User: How does this minibinder sit on Acetobacter acetyl esterase?

Target: MACWCFCPVLGGKVAVAGDSAGGNLAAVLAQDGRAGLGPKPVIQLLYYPSLYGEKLFPSHRTYEKGYFLSRRSMQWYGDQYIQKEEDWLHPRFAPGLNPDLQGLPPAVIITAECDPMRDEGTAYAQALERAGVKVIYHCYPGALHAFLNFYAFMPHGKAALRLGGKALKKAFAA

Starting binder: SDEARRFFREVLEEAAELAPEYSVLVFVLGPDRARVFLFDDDGRPVRALDARLDEDGRVVIEPTEDPDALEFAR

Co-folded model of the target and the binder:
């Protein structure tokens, strides 16, 4: 039953998660915890996060807003969501630009193939792995940015939440 | 922003006080909004709370009004 009966010593059983701009902040909070500026989460769940500020990656060009016009209603909803996120997280934190990632908590990083932010997630996953951080990375083919918000129309949303939940349950049991 | 980091640092500190009894997930929903999920020792979500700032800038964590919040956590 209780997480408290297994391993409270590892900074307790607190995890942090977020999607898109929320994923950006979740990654910042994980870095703050390692730096002693707050509690250390046992795992970070980052769903299609923005991570590198204004640094450009190929996916930004390939999947800019409006790219999938034949899927207009879904793209339009995704574009509205992205604009809303940008309104409250500008200027963005850039946790991916931190040159020292050692000691960060395990990360689940979920990306969507058809997402301007895809390559940011890939790059952060690789940087964390190079620093010795445990990473579970998955890119969902055909998925659009913010696919968790309309998972009834895209099957990948449920799969991504299950993957994150499995990792979360394991982190809580450890 | 620095204000958002302070808000979430406080939310995480409140969550850590619950951790001996529960496992706690803080899901970032906005610059001053979080959903806080409490899990039992079988890994099942048992409570969903909302964190926000009051008029004095203090963190308030209270039961969520969304009746489907726990289904999201599954």
């Amino acid at each position: 039953m209780a997480c408290w009966c297994f391993c409270p010593v590892l900074g307790g059983k607190v995890a942090v998660a977020g999607d898109s701009a929320g994923g950006n902040l979740a990654a910042v909070l994980a870095q703050d915890g390692r730096a002693g500026l707050g509690p250390k989460p046992v795992i970070q769940l980052l769903y299609y996060p923005s991570l590198y500020g204004e640094k450009l990656f190929p996916s930004h060009r390939t999947y800019e807003k409006g790219y999938f016009l034949s899927r207009r209603s879904m793209q339009w909803y995704g574009d509205q969501y992205i604009q809303k996120e940008e309104d409250w997280l500008h200027p963005r934190f850039a946790p991916g630009l931190n040159p020292d990632l050692q000691g960060l908590p395990p990360a689940v990083i979920i990306t969507a193939e058809c997402d301007p932010m895809r390559d940011e997630g890939t790059a952060y996953a690789q940087a964390l792995e190079r620093a010795g951080v445990k990473v579970i990375y998955h890119c969902y083919p055909g998925a659009l940015h913010a696919f968790l918000n309309f998972y009834a129309f895209m099957p990948h949303g449920k799969a991504a939440l299950r993957l994150g939940g499995k990792a979360l349950k394991k982190a809580f049991a450890a | 922003s620095d204000e958002a980091r302070r808000f979430f640092r406080e939310v995480l500190e409140e969550a850590a006080e619950l951790a001996p009894e529960y496992s706690v997930l803080v899901f970032v929903l906005g610059p001053d909004r979080a959903r806080v999920f409490l899990f039992d020792d079988d890994g099942r979500p048992v409570r969903a709370l909302d964190a926000r700032l009051d008029e004095d800038g203090r963190v308030v964590i209270e039961p969520t009004e969304d009746p489907d919040a726990l289904e999201f956590a599954r």

Model: Its first strand pairs with the target's Lys13–Ala17 strand, while its first helix lies against target Leu25, Leu29 and Pro39. All structures and outcomes here are computed, not measured.

User: In that helix, Leu12 touches target Leu29 and Pro39. What would you anticipate from L12W?

Model: A predicted improvement, making this the running best. Trp12 keeps Pro39 and trades Leu29 for target Val14 and Val16, probably covering that hydrophobic strand with its broad ring.

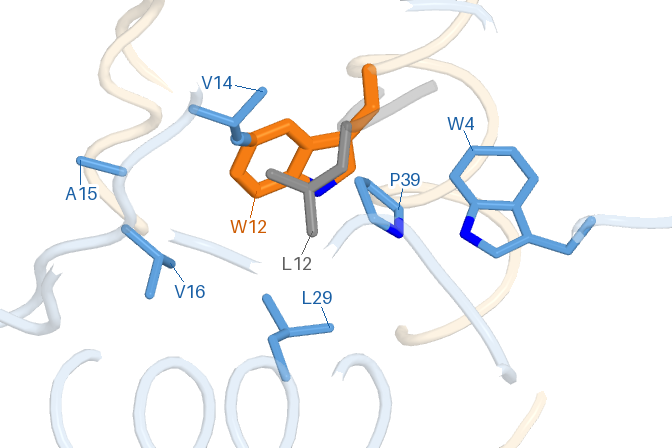
L12W near target Val14, Val16 and Pro39, with the old side chain gray, the new orange and the target blue. Dashes in these pictures mark polar contacts in a single prediction; only those that persist from model to model count as bonds in the text.

User: Helix residue Arg9 grazes target Trp4 and Leu37; loop residue Glu21 has no steady contact. Could R9L/E21G tighten the hold?

Model: Yes, the modelled hold is tighter, so both edits stay. Leu9 packs against Trp4, and Gly21 brushes target Leu10–Gly12. Hydrophobic packing or loop flexibility could be responsible.

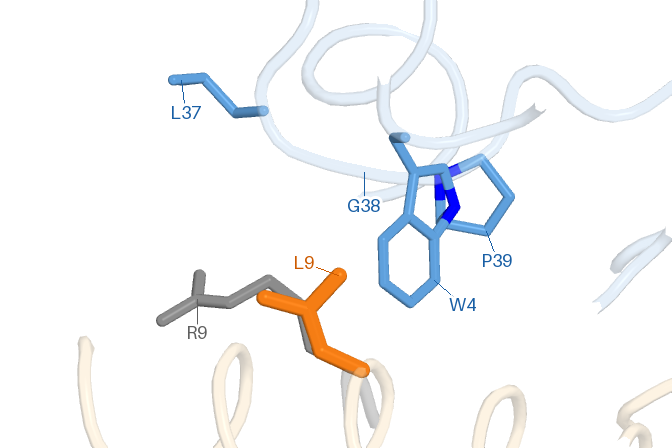
R9L near target Trp4 and Leu37.

User: Strand residue Ser23 hydrogen-bonds to target Lys13's backbone and touches Phe172. Gly30 grazes target Leu25 and Trp88, and Ala73 lacks steady contact. Would ordering S23N/G30A/A73F give me a better binder?

Model: Yes, a better predicted binder, and the new running best. Asn23 preserves serine's contacts, Ala30 skims Trp88, and Phe73, in the second helix, meets target Gly165. That added packing may help, but no edit is isolated.

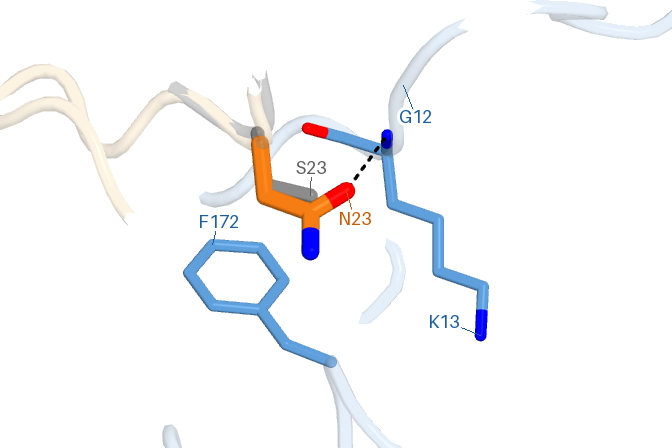
S23N near target Lys13 and Phe172.

User: Val24 pairs with target Lys13 and Ala15 through its backbone; Asp2 and Asp54 have no steady contacts. How does D2E/V24L/D54T look?

Model: Poor: predicted binding deteriorates, so the mutant is dropped. Leu24 keeps the pairing and the other two stay off the target, leaving the decline unexplained.

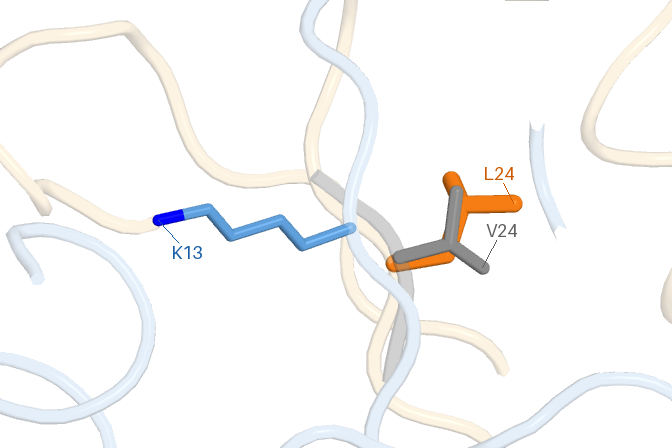
V24L near target Lys13.

User: Neither Asp2 nor Glu13, both in the first helix, steadily touches the target. Any penalty from D2E/E13R?

Model: Yes, a computed penalty, and neither edit stays. Neither new residue makes steady contact, so the interface offers no clear reason.

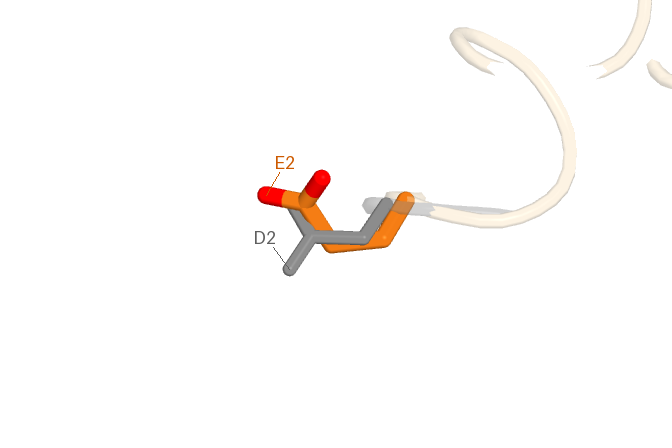
D2E, with no target residue close enough to draw.

User: What would you anticipate from V24L alone, at that backbone-paired position?

Model: Essentially no predicted change; the running best stands. Leu24 makes the same backbone hydrogen bonds, which probably explains the tolerance and points to D2E or D54T in the earlier triple mutant.

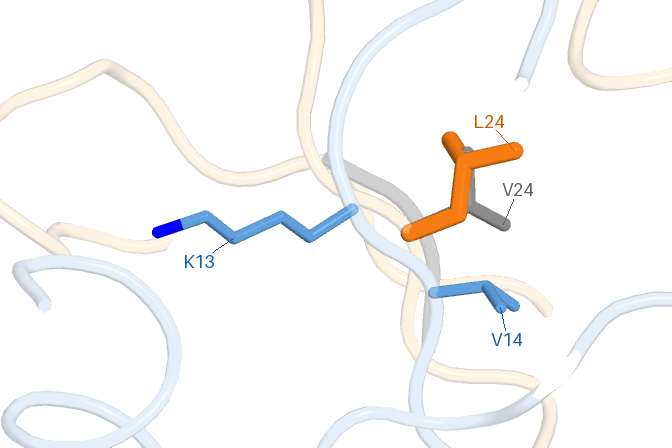
V24L near target Lys13 and Val14.

User: Terminal Ser1 grazes target Arg92 and Phe93, while helix residue Ala16 has no steady contact. Could S1Y/A16I tighten the hold?

Model: No, the modelled hold is far looser, so both are discarded. Tyr1 hydrogen-bonds to target Asn24 and packs against Leu25, Val28 and Phe93; Ile16 gains nothing. These added contacts don't explain the loss.

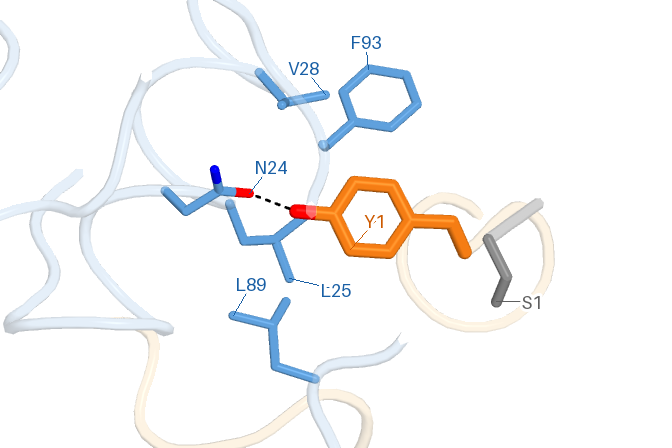
S1Y near target Asn24, Leu25, Val28 and Phe93.

User: Val26 pairs with target Ala15 and Ala17, and Phe72 rests on target Tyr151 and Leu161. Would ordering V26A/F72S give me a better binder?

Model: No, an equivalent one by prediction, so the running best stays. Ala26 retains the backbone bonds, while Ser72 only brushes target Leu161 and Arg162. The ring at 72 seems dispensable, though small gains along the first helix might compensate.

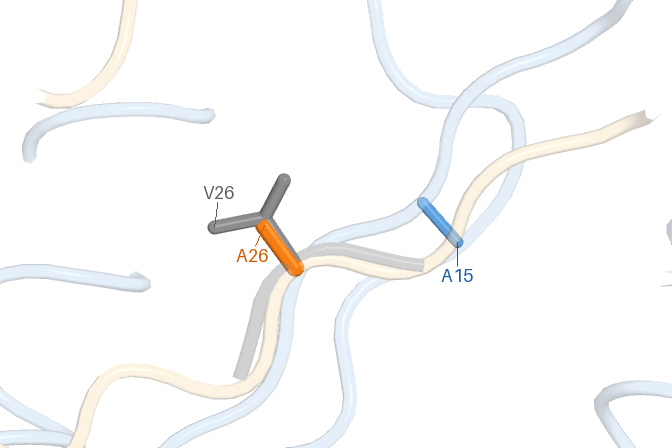
V26A near target Ala15.

User: Helix residue Phe8 sits against target Leu25 and Leu29. How does D2E/F8L/V24L look, with free Asp2 and paired Val24 also edited?

Model: Poor; computed binding weakens, and it isn't kept. Leu8 touches both leucines, Leu24 stays paired, and Glu2 grazes target Phe93. The smaller side chain at 8 might matter, but every mutant with D2E so far has declined.

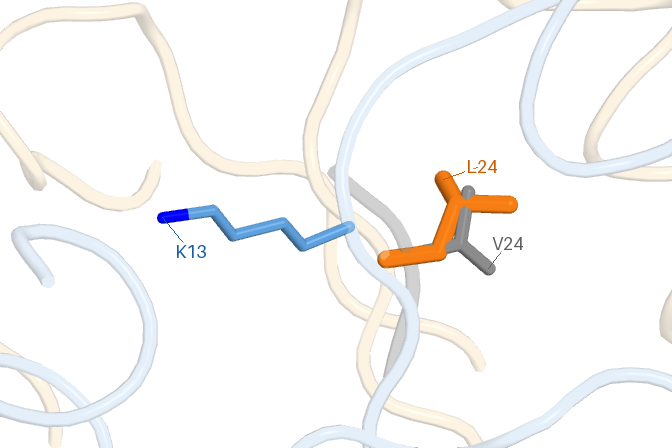
V24L near target Lys13.

User: The binder's strand residue Leu25 packs against target Ala15, Val16 and Leu168; loop residue Asp42 grazes target Lys169. Any penalty from L25D/D42S?

Model: Yes, a large predicted penalty, ruling this mutant out. The binder can no longer be placed with confidence. Burying aspartate's charge in a hydrophobic patch is the likely cause, although D42S isn't tested separately.

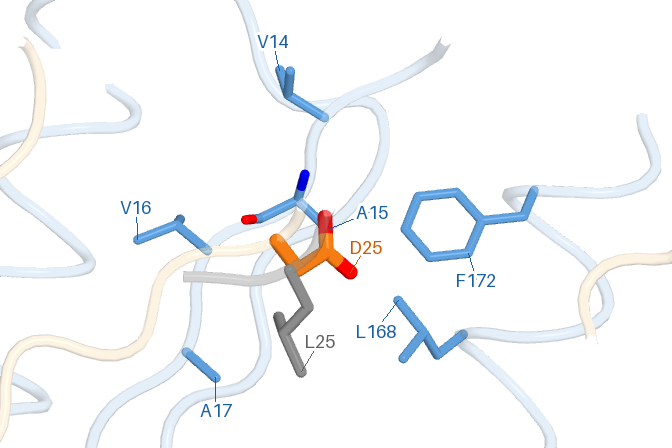
L25D, overlaid on the earlier design's pose, near target Ala15, Val16 and Leu168.

User: Trp12 covers target Val14, Val16 and Pro39, Ala16 lacks steady contact, and Phe72 meets target Tyr151 and Leu161. What would you anticipate from W12L/A16Q/F72P?

Model: Essentially unchanged predicted binding, so the running best remains. Leu12 reaches tryptophan's partners plus target Leu29, and Pro72 keeps Leu161. Gln16 touches Val14 and hydrogen-bonds to target Gly12's backbone, perhaps offsetting the lost ring.

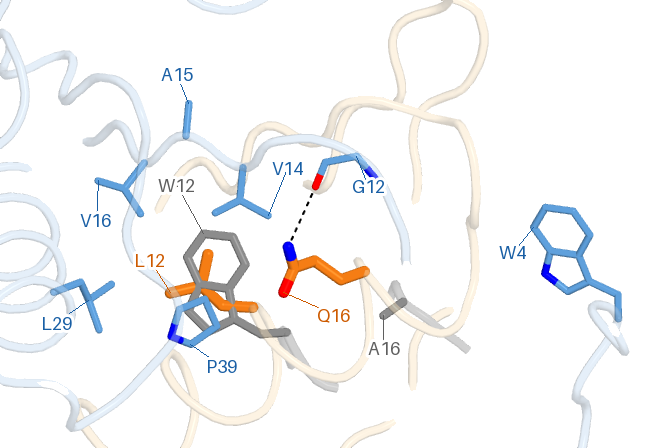
W12L and A16Q near target Gly12, Val14, Val16 and Pro39.

User: Phe8 touches target Leu25 and Leu29, Gly21 brushes target Gly11 and Gly12, and Val26 is backbone-paired. Could F8E/G21A/V26F tighten the hold?

Model: No, a much looser hold is expected, and none is retained. Glu8 hardly reaches the leucines, Ala21 has no steady contact, and Phe26 stays paired while meeting Leu29. Charge beside the leucines plausibly hurts, though crowding by Phe26 or a stiffer loop could contribute.

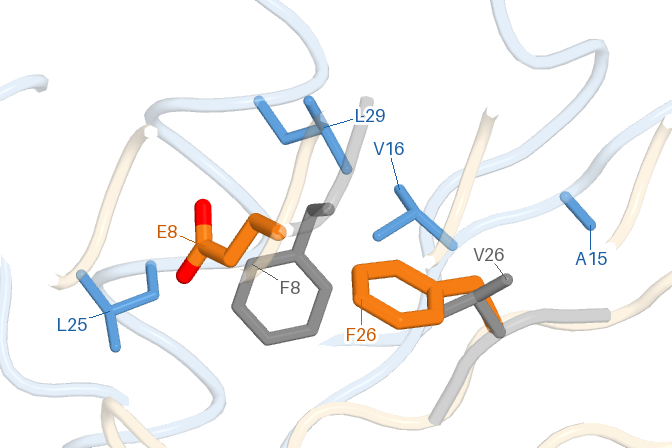
V26F and F8E near target Ala15, Val16, Leu25 and Leu29.

User: Leu9 now skims target Leu37–Pro39, and Asn23 bonds to target Lys13 and touches Phe172. Would ordering L9E/N23P give me a better binder?

Model: No, a worse one by prediction, so it is set aside. Glu9 packs against target Trp4. Pro23 keeps Phe172 but, having no hydrogen-bond donor, loses the bond to Lys13. That may explain the decline, as may the new charge at 9.

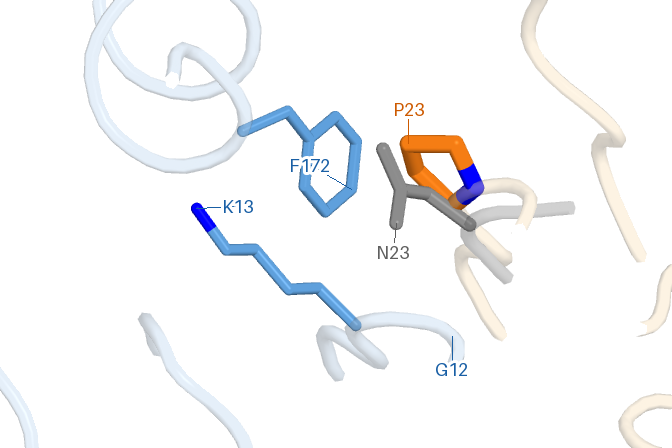
N23P near target Lys13 and Phe172.

User: How does D2E look alone, given that Asp2 has no steady contact?

Model: Poor: modelled binding falls, so Asp2 stays. Glu2 makes no steady contact either. Aspartate may stabilize the start of the helix better, and this edit could account for the declines in the other mutants carrying it.

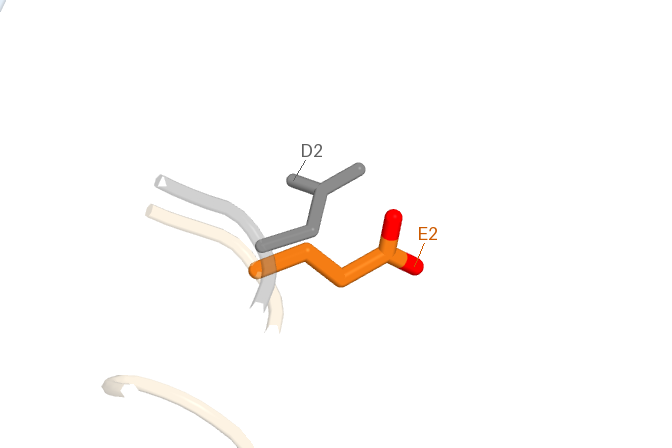
D2E, with no target residue within drawing range.

User: Ser1 grazes target Arg92 and Phe93, Arg5 forms a salt bridge with target Asp32, and Phe8 contacts target Leu25 and Leu29. Any penalty from S1A/R5K/F8Y?

Model: None predicted, and no bonus either; the running best holds. Ala1 makes no steady contact, Lys5 keeps the bridge, and Tyr8 touches both leucines. Preserving the charge and the ring probably suffices.

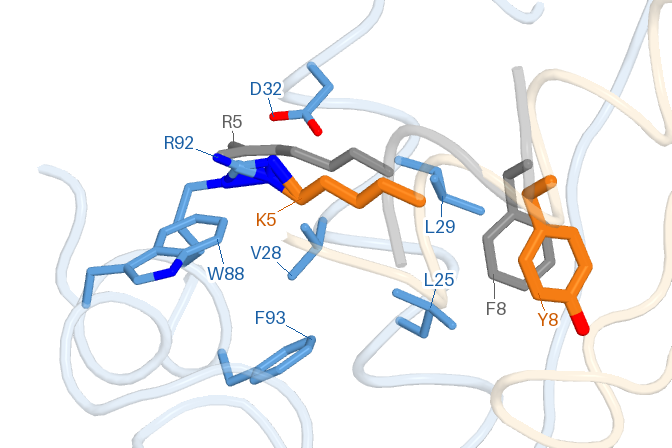
R5K and F8Y near target Asp32, Leu25 and Leu29.

User: Which design is best overall?

Model: The one carrying R9L/L12W/E21G/S23N/G30A/A73F, with a confidently modelled interface and far better predicted binding than the start.

Final binder: SDEARRFFLEVWEEAAELAPGYNVLVFVLAPDRARVFLFDDDGRPVRALDARLDEDGRVVIEPTEDPDALEFFR

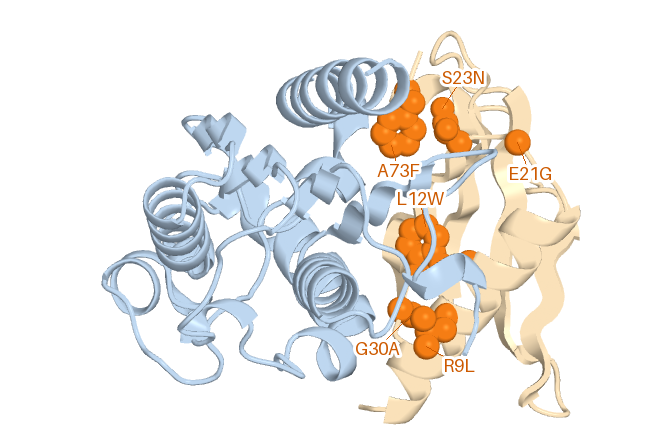
The final complex, target pale blue and binder pale orange, with changed side chains as orange spheres.

User: What does this target want from a binder?

Model: The predictions favor a strand paired with target Lys13–Ala17 through binder positions 24, 26 and 28, surrounded by hydrophobic packing. That means Leu25 against target Ala15, Val16 and Leu168, Trp12 over target Val14, Val16 and Pro39, and an aromatic ring at 8 against target Leu25 and Leu29. Binder Phe27 and Phe39 also pack at the interface but are never varied.

At the edges, they favor a positive charge at 5 for target Asp32 and a hydrogen-bond donor at 23 for target Lys13. Position 72 appears forgiving.

They disfavor glutamate at 2, even without steady target contact. From combined edits only, they also caution against acidic residues at 8 or 25, proline at 23, and the bulky S1Y/A16I pair.